The target was a META domain-containing protein from Pseudomonadota.

Target sequence: MRALAGALFALSLAACATSAPPPGNVHLAGTSWLRVDDLDANPHGATMSFTAEGASGETGCNRWFSAVTQNGEALRFGNIGTTRRACLTGMQADTERNLLQALRATRYAHYDQDALVLLDEQQTVIARFNAQ

Starting binder sequence: EKLEVEKIEIHPMVDDDGEFFYFIEVLLSFKDGSPSTTFFVKIYAEKDDPESAKEAMKEAKKRVKEYLKKANQ

Predicted structure:
Amino acid sequence: MRALAGALFALSLAACATSAPPPGNVHLAGTSWLRVDDLDANPHGATMSFTAEGASGETGCNRWFSAVTQNGEALRFGNIGTTRRACLTGMQADTERNLLQALRATRYAHYDQDALVLLDEQQTVIARFNAQ
Amino acid sequence: EKLEVEKIEIHPMVDDDGEFFYFIEVLLSFKDGSPSTTFFVKIYAEKDDPESAKEAMKEAKKRVKEYLKKANQ
Repeated sequence: MRALAGALFALSLAACATSAPPPGNVHLAGTSWLRVDDLDANPHGATMSFTAEGASGETGCNRWFSAVTQNGEALRFGNIGTTRRACLTGMQADTERNLLQALRATRYAHYDQDALVLLDEQQTVIARFNAQ
Repeated sequence: EKLEVEKIEIHPMVDDDGEFFYFIEVLLSFKDGSPSTTFFVKIYAEKDDPESAKEAMKEAKKRVKEYLKKANQ
């Protein structure tokens, strides 16, 4: 029989209950992101940076910009502008198409630890980004 | 400490509706090397018109000047 040293794990029980978002709980302005759930298609990766005016980045082929509307975890991209360079490879074109489709479908955003996760209207995960 | 313009980039773009515009990114920084920030400007303009590009840059510089005035007050 060995006496258990009672390590008191003061488990913070507030973590799960604090997922209820106040407006603006996902702070995006000033943040920069690299898409990580589509790296097989393009080693250059699609990117997304936020400011107070909207979002911009690289599609893997072109530069992009969109206005954003945010209310708490609700997030919506507006009309997406892109530069119009011809893509050098089919993989770059695929990366661009996949990013633009994900942006157009976005209705929510969540942080998952340090990752930014985009979700569609059905709350299905459609894109995942790591902080840069 | 005051924000100042470090760099301006201009990108000709077409949106989902087929409308041409310039997307202008203005990198703002503090002299002391504190974290920089970016200011965006979108200006609808005429494609393949050098005068239109000049006017877009002029308008972007005006807007960033107004932004800095507020930010540095």

All structures and outcomes described here were computed, and none was confirmed by experiment.

The first variant, H11D/M13I, was strongly disfavored by the calculation relative to its parent, the starting design. On the binder's first strand, D11 formed a salt bridge with target R63, against which histidine had rested. I13 kept methionine's contacts with target G81, T82 and T83 but lost R63, W64 and F65. The shorter, branched side chain may have cost more than the charge pair returned, though the mutations were not tested separately.

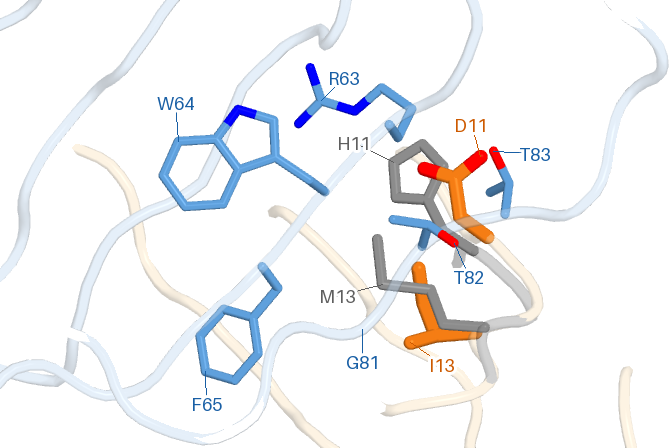
H11D/M13I near target R63, W64, F65 and T83, with old side chains in gray, new ones in orange and target residues in blue. These views use one predicted model apiece and draw its polar contacts as dashes; only those that persist from model to model count as bonds in the text.

F23Y, on the second strand, weakened predicted binding. The ring still lay against target S56 and F65, and the tyrosine gained a hydrogen bond to S56. However, binder E25 lost its own bond to that serine and binder F40 lost contact with target A55, suggesting that the added hydroxyl unsettled its neighbors.

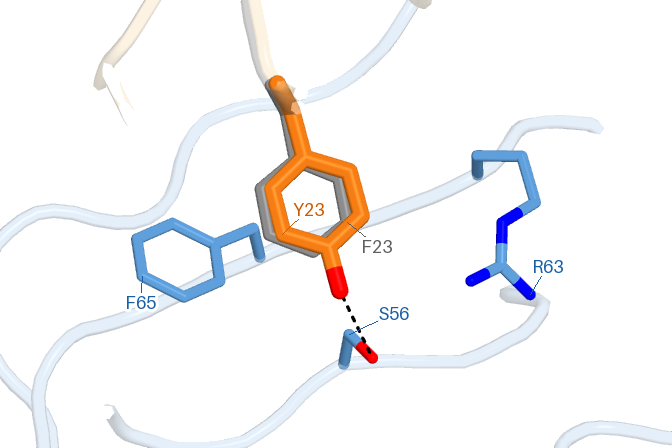
F23Y beside target S56, R63 and F65.

D16V/F39R was predicted to diminish binding greatly. In the parent, loop residue D16 hydrogen-bonded to the backbone of target I80 and paired with target R104, while F39 on the third strand touched target E53. Valine cannot make aspartate's polar side-chain interactions, but the variant could not be placed reliably, and this result alone did not show which mutation was responsible.

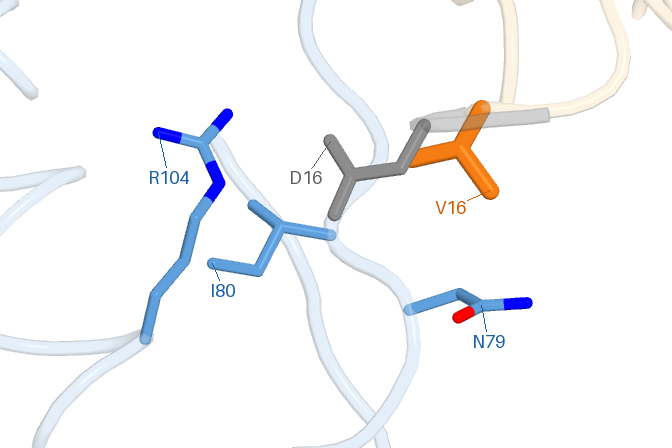
D16V with target N79, I80 and R104.

F39Y left predicted binding essentially unchanged, and the parent was kept. Tyrosine rested against target E53 as phenylalanine had, and its hydroxyl found no new partner.

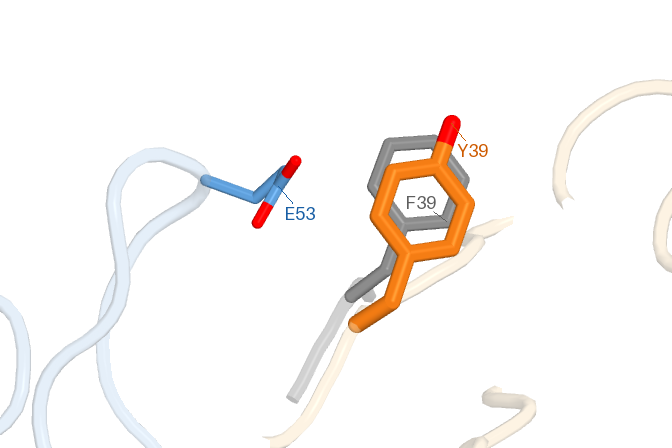
F39Y next to target E53.

The calculation strongly disfavored D16E/F21Q. E16 preserved the hydrogen bonds to target I80 and the salt bridge with R104. On the second strand, Q21 made no lasting contact where phenylalanine had covered target F65 and G81. Loss of that nonpolar packing seemed the likelier cause, although the two mutations came together.

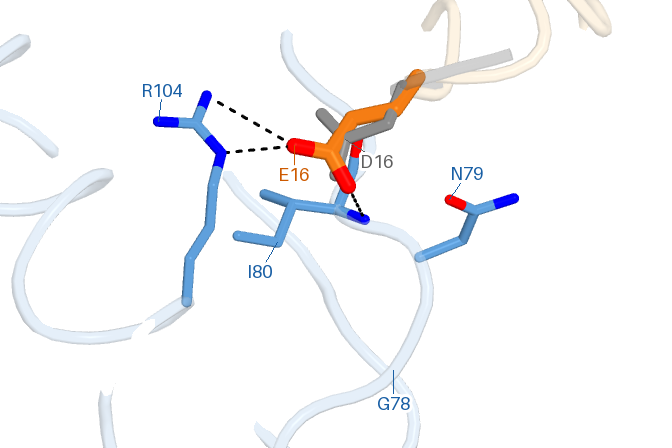
D16E among target G78, N79, I80 and R104.

With F21Y, predicted binding was about the same, and the mutation was not adopted. Tyrosine maintained the contacts with target F65 and G81, consistent with the six-membered aromatic ring being the useful feature here.

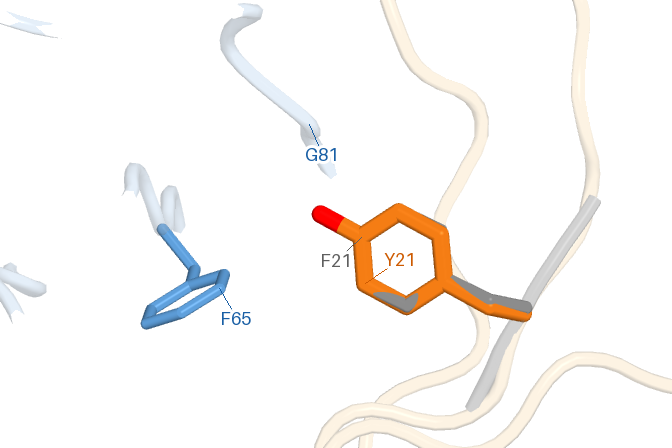
F21Y at target F65 and G81, with the old binder overlaid on the new pose.

Predicted binding was far weaker for F23V/E25K. These second-strand positions had supplied a ring against target S56 and F65 and a carboxylate that engaged S56 and R63. No dependable model of the complex emerged, so the explanation rests on chemistry: valine offers less surface, and lysine would put a positive charge near the target's arginine. Either could have contributed.

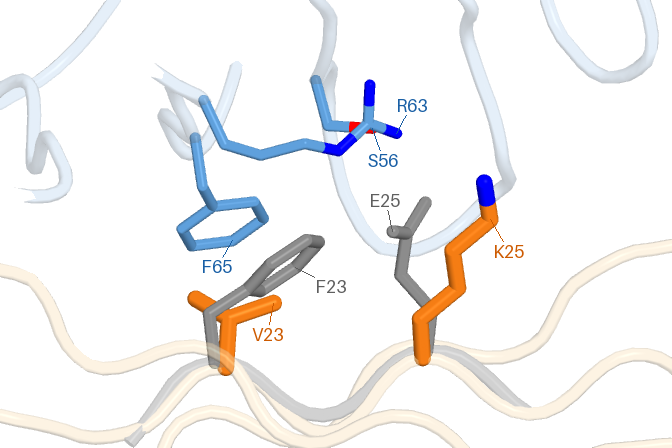
F23V/E25K superimposed on the parent's pose, with target S56, R63 and F65.

F23A was disfavored by the calculation. Alanine only grazed target F65 and no longer reached S56, while binder F40 lost its contacts with target G54 and A55. The F23 ring therefore appeared both to cover the target and to support packing by the adjacent strand.

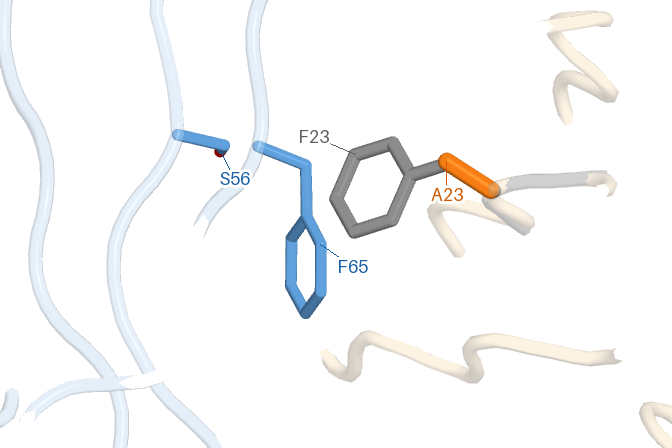
F23A facing target S56 and F65.

F21H/F40L was predicted to diminish binding. The smaller, more polar H21 lost target F65 and only brushed G81. On the third strand, L40 retained contact with target T51, E53 and F65 but gave up G54, A55, S56 and a backbone hydrogen bond to E53. Binder E25 also lost its bond to target S56. With packing reduced at both mutated sites, either could have mattered.

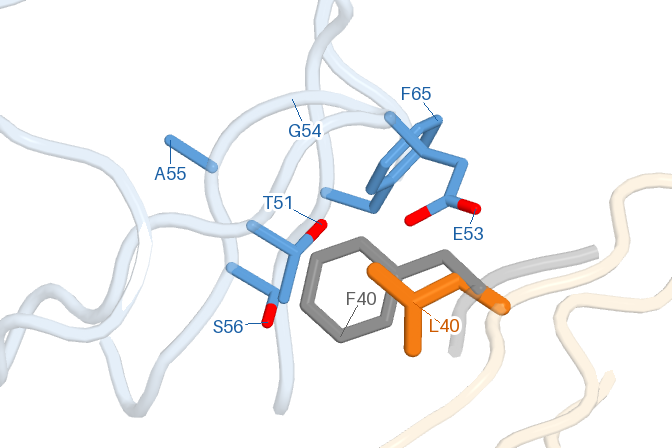
F40L with target T51, E53 to S56, and F65.

D15N/K42F gave weaker predicted binding. N15 on the first strand still touched target N79, and F42 on the third met target F65 as lysine had, so the new ring gained no additional partner. Binder F40 lost contact with target G54 and A55, possibly through crowding, but the contacts did not single out either mutation.

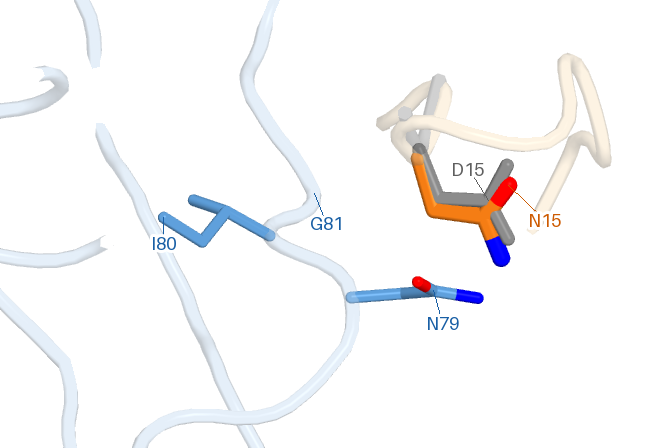
D15N near target N79, I80 and G81.

F40L alone made little difference to predicted binding and was not carried forward. Leucine kept only target T51 and E53 from phenylalanine's broad footprint, and binder E25 lost its bond to target S56. The contacts did not explain this tolerance. The result did suggest that the earlier F21H/F40L penalty depended on the histidine, alone or in combination.

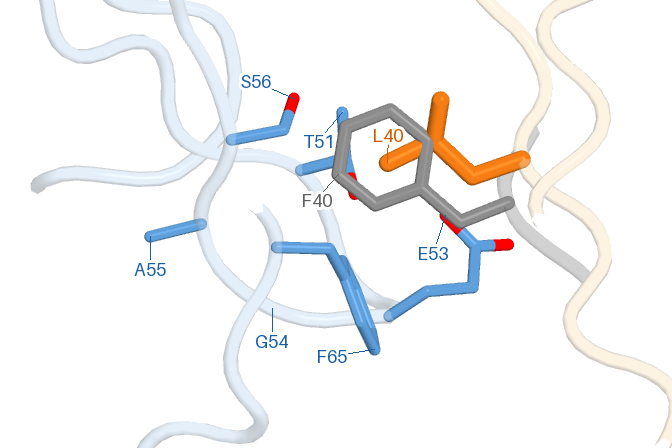
The single mutation F40L beside target T51, E53, S56 and F65.

The calculation disfavored P12I on the first strand. Both proline and isoleucine made only glancing contact with target T82 and T83. Elsewhere, binder H11 gained target T83 and binder F40 lost target A55. Proline restricts the backbone and may have helped shape this strand, but its direct contacts offered no explanation.

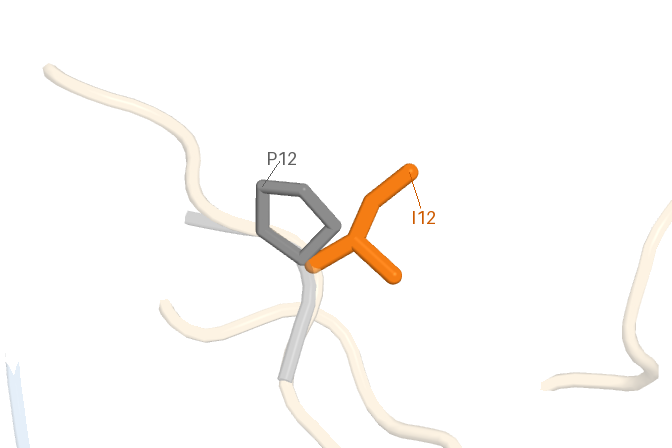
P12I, with no target residue near enough to be drawn.

F39R was predicted to boost binding, and this variant became the parent. Arginine kept the contact with target E53 and added a salt bridge to it, although binder E25 lost its hydrogen bond to target S56. A positive side chain probably suited the glutamate better than either neutral ring had. The result also pointed to D16V as the damaging mutation in D16V/F39R, showing how a pair can hide a useful change.

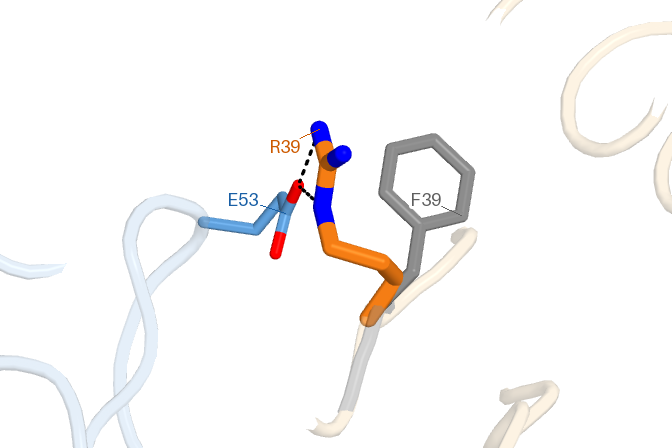
F39R next to target E53.

On the new parent, D16E had no appreciable effect on predicted binding, so aspartate stayed. Glutamate retained the backbone pairing with target I80 and the salt bridge with R104, losing the side-chain bond to I80 while gaining a backbone bond to N79. Charge seemed to matter more than length, which strengthened the case against F21Q in the earlier pair.

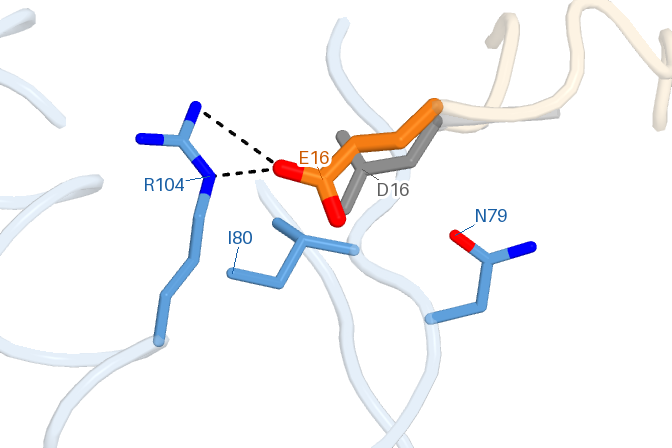
D16E with target N79, I80 and R104.

Predicted binding was weaker with F40R. Arginine held on to target T51 and E53 and hydrogen-bonded to S56, but lost the ring's packing over G54, A55 and F65. It also brought a positive charge close to target R63. Because leucine had shed similar packing without a clear penalty, repulsion was the more plausible cause.

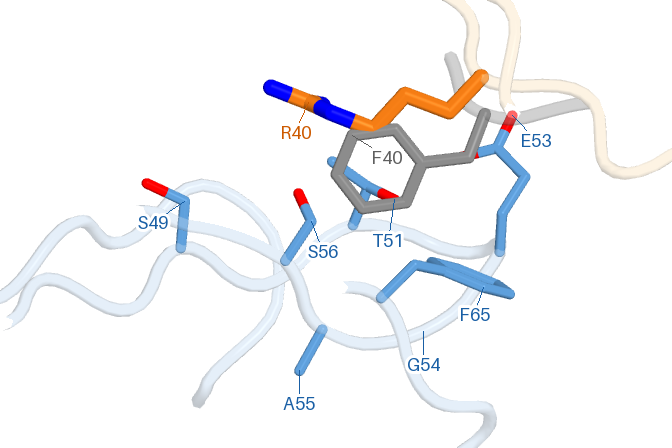
F40R among target S49, T51, E53, S56 and F65.

F21V/F23Y was heavily disfavored by the calculation. Both parent rings had contacted target F65, and the variant's position was too uncertain for new contacts to be read. It combined removal of the ring at position 21 with a previously disfavored tyrosine, so the loss could not be assigned to valine.

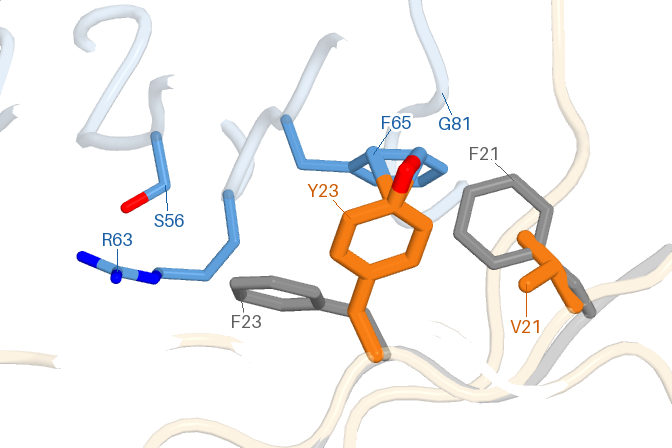
F21V/F23Y near target S56, R63, F65 and G81.

F23Y alone, now on the parent carrying R39, made predicted binding much weaker. Tyrosine again kept the ring's contacts and bonded to target S56, while binder F40 lost its backbone hydrogen bond to target E53 and its packing against A55 and S56. In both backgrounds, the new bond apparently failed to repay the disturbance around it.

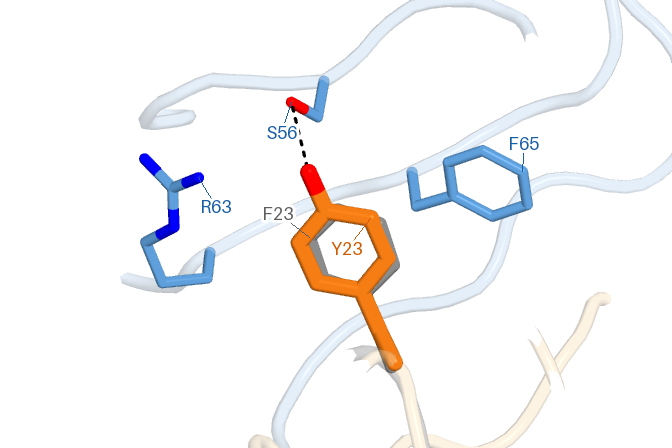
F23Y with target S56, R63 and F65.

F40Y/E46K was favored by the calculation, and both mutations were kept. Y40 no longer packed against target E53 but preserved the backbone bond to it, still covered T51, G54, A55, S56 and F65, and added a hydrogen bond to S56. Binder loop position 46 had no persistent target contact as either glutamate or lysine. The tyrosine offered the more direct explanation, but it was never tested alone, and a longer-range effect of the charge reversal remained possible.

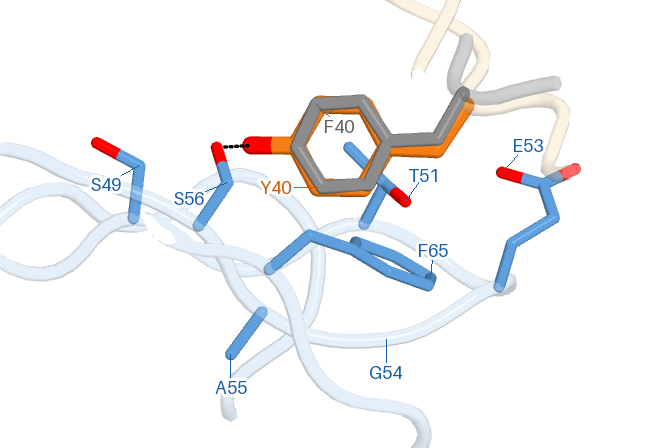
F40Y beside target S49, T51, E53 to S56, and F65.

The best design overall carried F39R/F40Y/E46K. Its interface was modelled with confidence, and its predicted binding was far stronger than that of the starting design.

Final binder sequence: EKLEVEKIEIHPMVDDDGEFFYFIEVLLSFKDGSPSTTRYVKIYAKKDDPESAKEAMKEAKKRVKEYLKKANQ

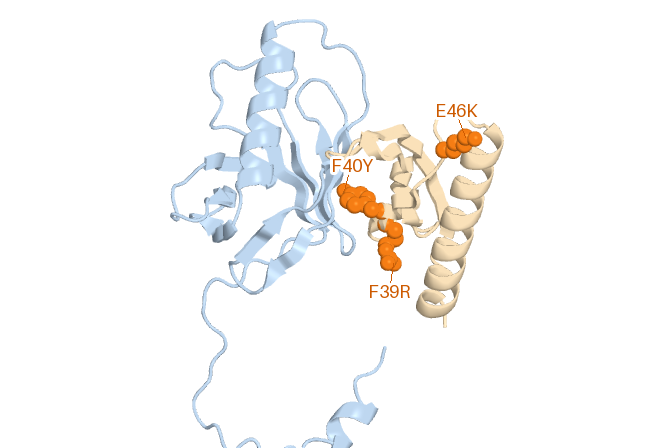
The whole final complex, with the target in pale blue, the binder in pale orange and side chains that differ from the start as orange spheres.

For this target, the predictions favored nonpolar packing around its F65, bordered by complementary charges. In the binder, that meant methionine at position 13, phenylalanine or tyrosine at 21, and phenylalanine at 23. Position 40 accepted phenylalanine or leucine, while the best design had a tyrosine there bonding to target S56, accompanied by K46. The favored charges were an acid of either length at 16 for target R104, arginine at 39 for target E53, and glutamate at 25 for target R63. Support for M13 and E25 came only from their contacts and from paired mutations.

The predictions argued against alanine or tyrosine at binder position 23, arginine at 40 near target R63, and isoleucine in place of P12. Less directly, they disfavored removing the acid at 16 or replacing the six-membered ring at 21. Added hydrogen bonds and salt bridges were favored only where the surrounding packing largely survived.